Tuning a minibinder against a VapC family toxin

The starting design is an 82-residue, three-helix minibinder against a type II toxin-antitoxin system VapC family toxin from Coriobacteriia. Its third helix lies across a mostly hydrophobic face of the target, the preceding loop tucks in alongside, and its first helix meets a charged patch. All structures and effects on binding described here come from computer predictions, and none has been measured.

Target sequence: MIYLDTSTCVGLLRGDISVSPATMHSIAPTELGIPVVVESELLIAATQSRDAERNTQIVRQFLLPFDKVPYDSSCCNLHCRIRLHLESVGAPTGTNIIVIAAMAMRHDATLLTCSPDLYRRIPGLKMVECGNDLEESLRLC

Starting binder sequence: SKKEKEEKIEKEIEEIKEKIDKIVEKLQKEKRPPSEKEYKELKKLDKELKEKYDELGGKGHIPFSGVAQAFAHWLRLKKAQQ

Computed backbone of the complex, before any changes:
Amino acid sequence: MIYLDTSTCVGLLRGDISVSPATMHSIAPTELGIPVVVESELLIAATQSRDAERNTQIVRQFLLPFDKVPYDSSCCNLHCRIRLHLESVGAPTGTNIIVIAAMAMRHDATLLTCSPDLYRRIPGLKMVECGNDLEESLRLC
Amino acid sequence: SKKEKEEKIEKEIEEIKEKIDKIVEKLQKEKRPPSEKEYKELKKLDKELKEKYDELGGKGHIPFSGVAQAFAHWLRLKKAQQ
């Protein structure tokens, strides 16, 4: 199971990450999950855009094929451990980053991210940097 | 003027978005993935759109890529076939 964070979804939506027709045919939809907080961040960006109605609909349609991963109490022990660890090493980290990491670790998922530095101080997180080609990046997961 | 320049760029952006939307709507109605020709056109339009947003100084703007829309559309169809 592979989780996409906000940076990877933005990279796809901007066209910064290539998805050829061959890649489209090779990807199984059940391999890819979206932490629910990522959906929130994408909807905020679409709502604040010049064409909010159109772009909100694009975001909703873009997210439909992915498993939307809920944030629930099963993640809370990991959330607590990650935050306390980060505080102990002096690495202040945003709440959404910790939530995404906790969700990925709770489900033994590999996080595909364009911003690996945001997560580098979180021990036990399986993480792959997303490059400019989605299929190549997924193969490294 | 600066205002006139921005209004021209915004009109060009709307024209590009319309071209993208037409291709995506066609794929949706016909319930199929993009052809190689359609993919190349969407990729070209996505590049043009991103460049126009950059000209407006819209760093961090998401142009909402037609390729990404086609990808999600195809994944939805594949999931429904399972």

The first design combines Glu36Gln, Phe71Trp, Arg76Lys and Lys79Glu. Binder Glu36 touches target Pro21, and Phe71 sits among target Val19, Met24, Ile27 and Leu134. Binder Arg76 hydrogen bonds to the target's Gln61 backbone, and Lys79 pairs with target Asp67. If the binder undergoes these mutations, the complex is predicted to form less readily, so the start remains the reference, meaning the best design so far. The tryptophan reaches additional hydrophobic residues, but the Asp67 salt bridge is gone. Charge reversal is a plausible cause, though it isn't tested alone.

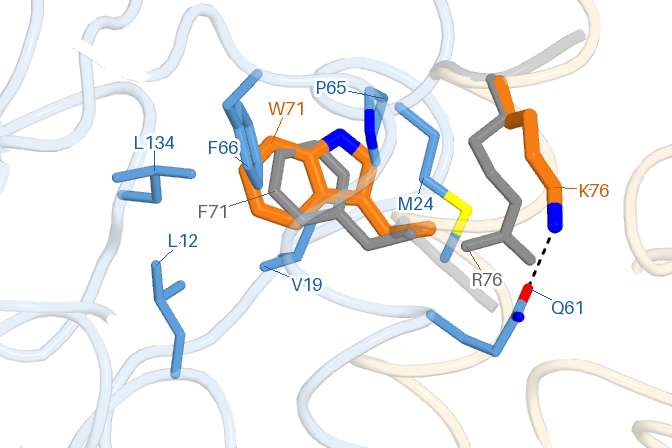
Phe71Trp and Arg76Lys near target Val19, Met24, Gln61 and Pro65, with old side chains gray, new ones orange and target residues blue. Each close-up shows one of several predicted models, with close polar atoms joined by dashes; only those that persist from model to model count as bonds in the text.

Next comes Pro33Val, at a loop residue resting against target His25. With it in place, the binder is predicted to outperform the reference, and the mutation is kept. Valine touches target Pro21 and Met24 as well as His25, so it probably covers this patch more fully.

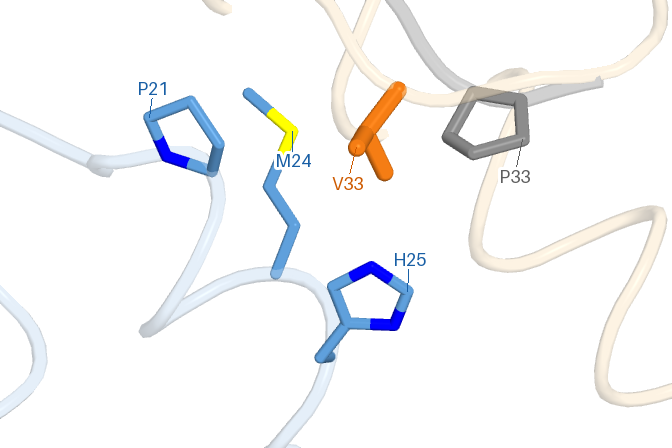
Pro33Val beside target Pro21, Met24 and His25.

Pro34Gln and Pro63Leu replace loop prolines that touch target Met24 and Arg14, respectively. The pair appears strongly detrimental to predicted binding and is dropped. Both new residues keep those neighbors, but binder Lys50 and Asp54 lose their contacts with target Arg14. One or both prolines may help hold the loops in shape.

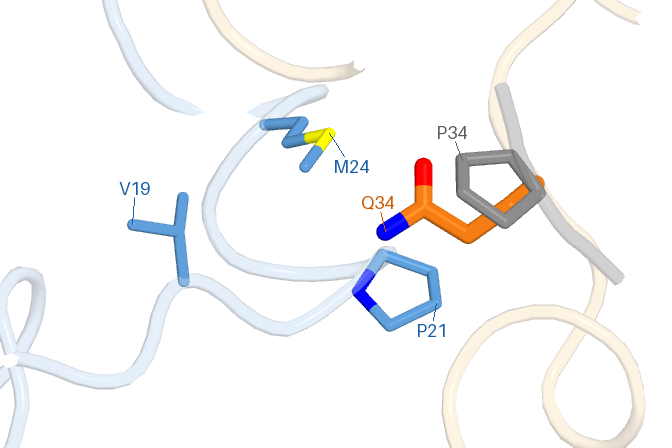
Pro34Gln beside target Val19, Pro21 and Met24.

Another design pairs Phe64Tyr with Arg76Thr. The loop phenylalanine lies against target Leu13 and Ile58, while the helix 3 arginine contacts target Gln61, Leu64 and Pro65. With these mutations the complex is expected to form more readily, and both carry forward. Tyrosine adds target Ala46, Asn55 and Val59 and restores a backbone hydrogen bond to target Leu13, whereas threonine keeps only target Leu64. Better seating of the loop could explain the gain, but either mutation may contribute.

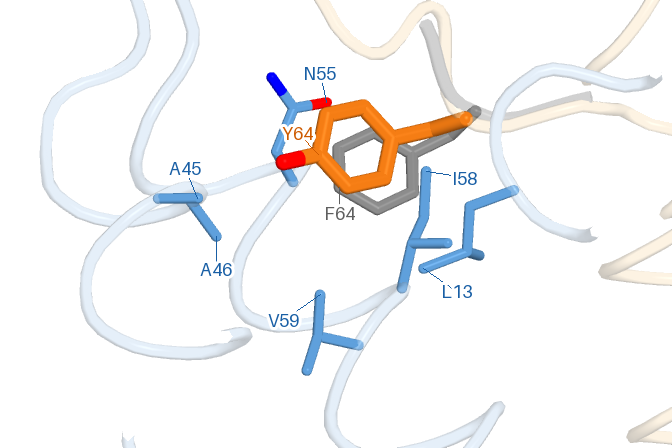
Phe64Tyr among target Leu13, Ala46, Asn55, Ile58 and Val59.

Val67Asp changes a helix 3 residue that leans on target Val19. With it, the modelled binder falls far short of the reference. Aspartate only grazes target Ser18, Val19 and Met24. Placing a charge in this greasy spot probably costs it water without supplying a partner.

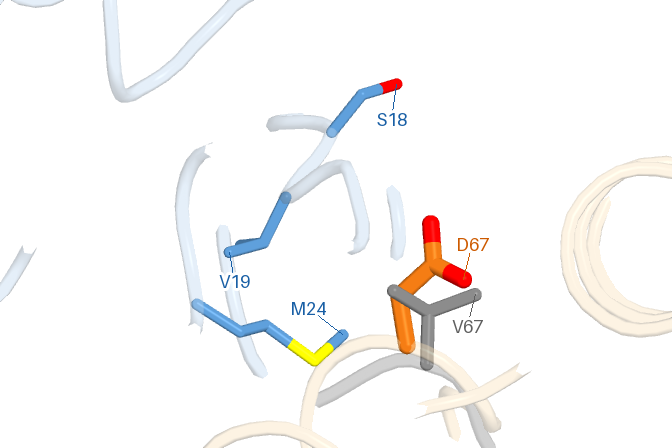
Val67Asp near target Ser18, Val19 and Met24.

Val33Gln revisits the loop position covering target Pro21, Met24 and His25. It appears inconsequential for predicted binding, and valine stays. Glutamine makes no lasting contact, which weakens the packing explanation for Pro33Val. Perhaps removing the proline is what matters.

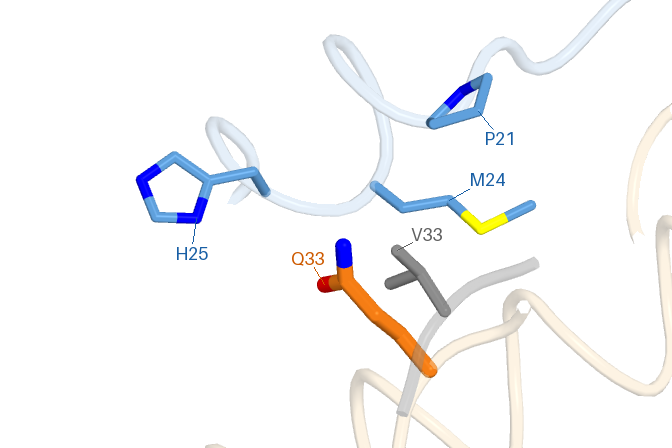
Val33Gln near target Pro21, Met24 and His25.

Lys17Glu comes with Pro63Val. The helix 1 lysine pairs with target Asp51 but sits near positive target Arg54, and the proline touches target Arg14. If the binder takes both, the complex is predicted to form about as readily, so neither is kept. Glutamate bridges to target Arg50 and Arg54 but now faces Asp51, probably trading one mix of attraction and repulsion for another. Valine retains the Arg14 contact.

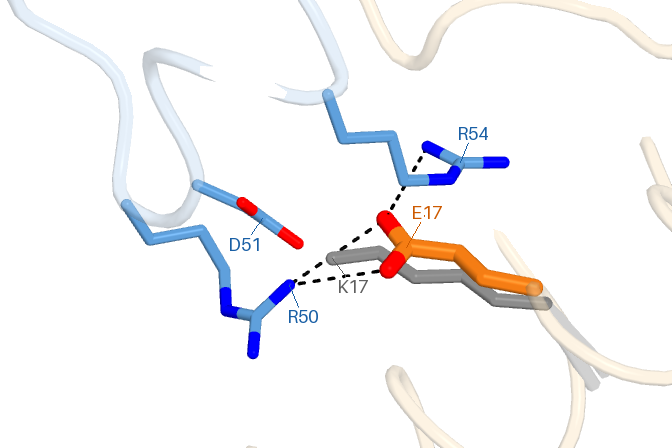
Lys17Glu facing target Arg50, Asp51 and Arg54.

Leu75Thr alters a helix 3 residue lying on target Ile27, Pro29, Pro65 and Phe66. With it in place, the binder is predicted to match the reference, which keeps leucine. Threonine holds all these neighbors except Ile27, so a smaller side chain seems sufficient.

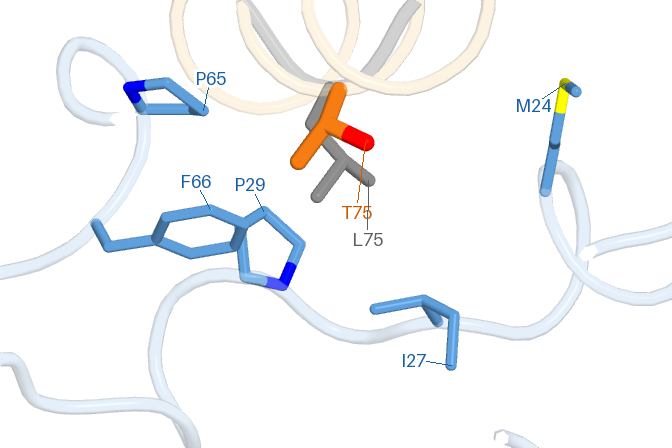
Leu75Thr near target Ile27, Pro29, Pro65 and Phe66.

Asp21Gln replaces a helix 1 residue that forms a salt bridge with target Arg54. The mutation appears to make little difference to computed binding and is not kept. Glutamine finds no steady partner, suggesting that the bridge is worth little, as is common for ion pairs exposed to water.

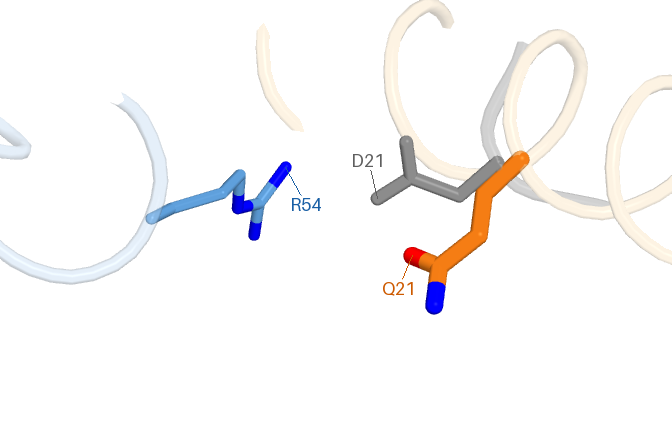
Asp21Gln opposite target Arg54.

Thr76Val swaps a hydroxyl for a methyl on the residue touching target Leu64. After this change, the complex is predicted to form less readily, so threonine stays. Valine keeps that contact and adds target Pro65, so the contacts don't explain the loss. The position may prefer some polarity.

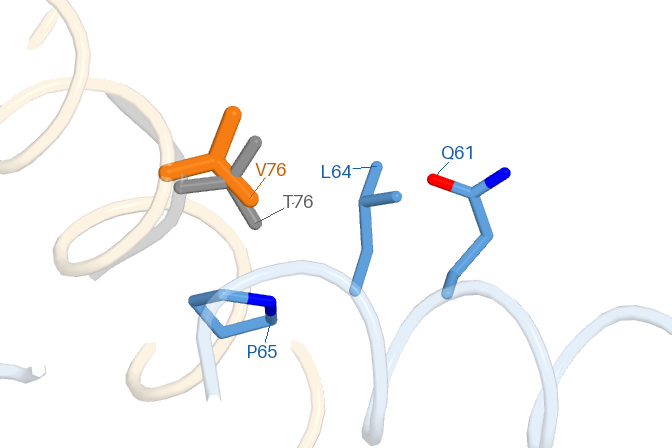
Thr76Val beside target Gln61, Leu64 and Pro65.

The next design combines Lys43Tyr, Ile62Met, Val67Thr and Ala72Arg. In the reference, the helix 2 lysine grazes target Ser18, the loop isoleucine meets target Val10, Leu13 and Arg14, the valine touches target Val19, and the helix 3 alanine faces target Phe62. So mutated, the binder is predicted to underperform the reference badly. Tyrosine has no stable contact, methionine shifts to target Asn55, threonine loses Val19, and arginine lies across target Gln61, Phe62 and Pro65. Salt bridges from helix 1 also disappear. Lost hydrophobic packing or crowding by arginine could be responsible, but the effects can't be separated.

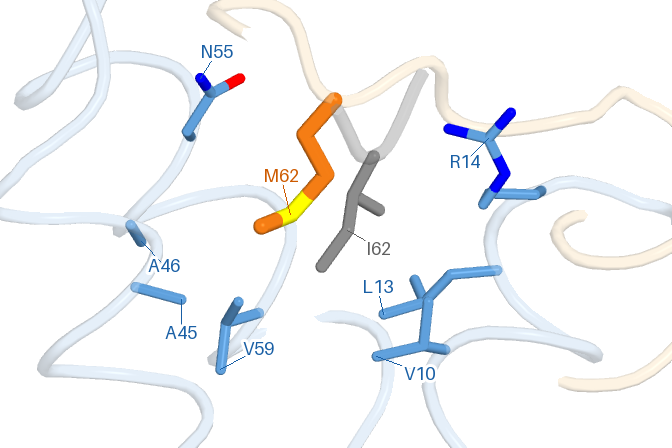
Ile62Met with target Val10, Leu13, Arg14 and Asn55.

Tyr39Gln, Tyr64Asp, Leu75Ser and Lys79Val also come together. Binder Tyr39, on helix 2, covers target Val19, Ser20 and Pro21, and Tyr64 nestles by target Leu13 and Ile58. Binder Leu75 and Lys79 both touch target Pro65, with the lysine also bridging to target Asp67. The set appears severely detrimental to predicted binding and is discarded. The binder can't be placed reliably, so there are no new contacts to interpret. Stripping so much nonpolar surface at once is a likely cause.

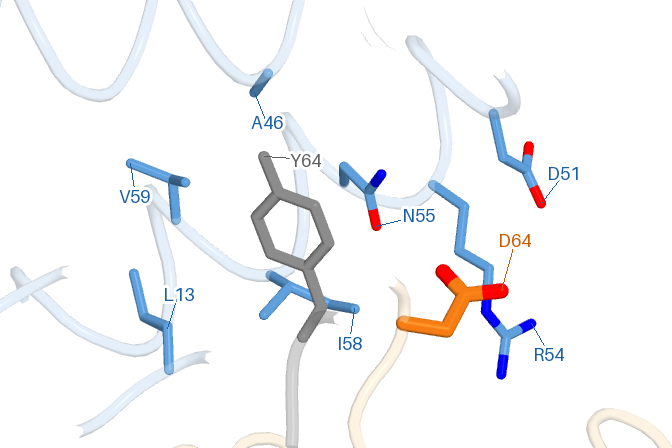
Tyr64Asp with target Leu13, Ala46, Asn55 and Ile58.

Tyr39Trp enlarges the ring over target Val19, Ser20 and Pro21. If the binder undergoes this mutation, the complex is expected to form less readily, and tyrosine stays. Tryptophan keeps those contacts and hydrogen bonds to the Val19 backbone, but binder Tyr64 loses its backbone bond to target Leu13. The larger ring may nudge the binder out of position.

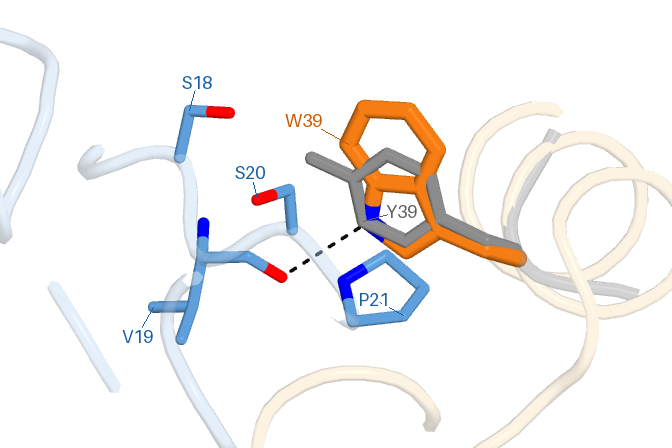
Tyr39Trp over target Ser18, Val19, Ser20 and Pro21.

Another combination is Gly58Phe, His61Phe, Val67Ile and Thr76Gln. In the loop, the glycine has no regular contact and the histidine makes a backbone hydrogen bond to target Arg14. The valine and threonine touch target Val19 and Leu64, respectively. With all four in place, the binder is predicted to outperform the reference and replaces it. Binder Phe58 rests on target Arg50, and Phe61 settles against target Ala45, Ala46, Ser49 and Val59. Isoleucine keeps target Val19, while glutamine touches target Leu64 and Pro65. The added aromatic packing is an appealing explanation, though no mutation is isolated.

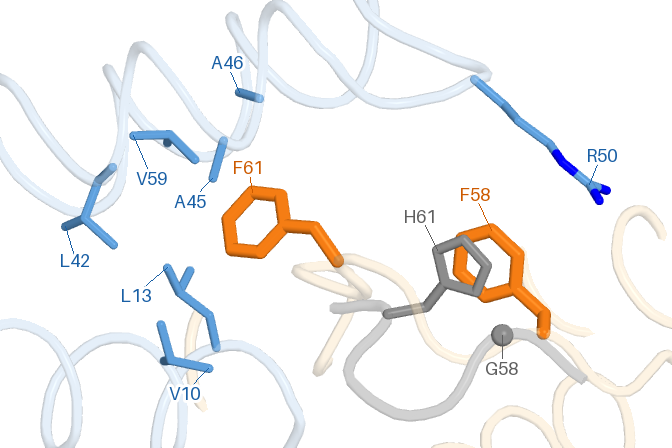
His61Phe and Gly58Phe near target Ala45, Ala46, Arg50 and Val59.

Tyr64Met changes a residue that now lies against target Arg54 and Ile58, hydrogen bonds to that arginine, and shares a backbone bond with target Leu13. It appears detrimental to modelled binding and is dropped. Only the backbone bond survives, suggesting that a flexible chain can't stand in for the ring.

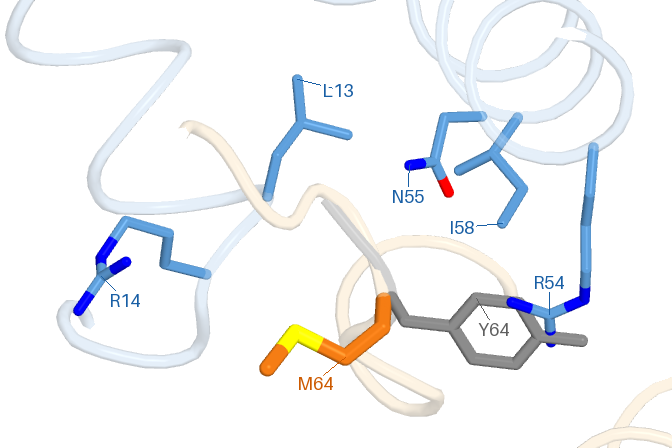
Tyr64Met beside target Leu13, Arg54 and Ile58.

Val33Thr, Pro34Ile, Phe58Ala and Phe61Met alter both loops. The valine and proline meet the target around Met24, while the phenylalanines cover target Arg50 and the patch around target Ala46. With these mutations the complex is predicted to form less readily, so the reference stands. Threonine merely brushes target Met24, isoleucine still touches it, alanine has no steady contact, and methionine offers only a backbone hydrogen bond to target Arg14. This fits a role for the aromatic rings, although the other mutations may share the blame.

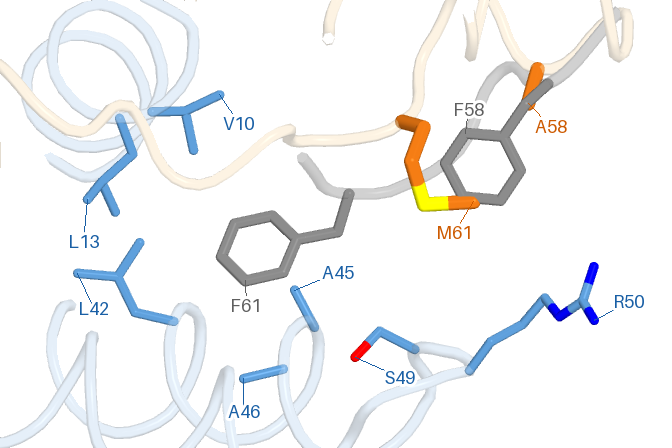
Phe61Met and Phe58Ala near target Ala45, Ala46, Ser49 and Arg50.

The best design overall carries Pro33Val, Gly58Phe, His61Phe, Phe64Tyr, Val67Ile and Arg76Gln. It is predicted to bind far better than the start, and its interface is modelled with confidence.

Final binder sequence: SKKEKEEKIEKEIEEIKEKIDKIVEKLQKEKRVPSEKEYKELKKLDKELKEKYDELGFKGFIPYSGIAQAFAHWLQLKKAQQ

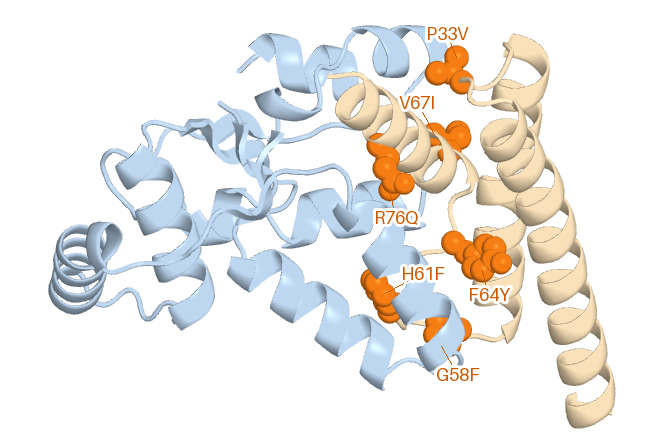
The whole final complex, with the target pale blue, the binder pale orange and side chains that differ from the start as orange spheres.

For this target, the predictions favor a broad hydrophobic interface with an aromatic loop before helix 3. Binder Phe58 lies on target Arg50, Phe61 covers the patch around target Ala46, and Tyr64 meets target Arg54 and Ile58, while the loop backbone bonds to target Leu13. They also favor a nonpolar residue at binder position 67, tyrosine over tryptophan at 39, and a neutral polar residue at 76. Binder Pro34, Phe71, the small Ala72 and Lys79, which pairs with target Asp67, persist in every improved design, though none is tested alone.

Binder positions 17, 21, 33 and 75 look more forgiving, and rearranging charges on helix 1 brings no predicted gain. The changes to avoid, by these predictions, are an acid at binder position 67, loss of the ring at 64, valine at 76, and turning several hydrophobic contacts polar at once.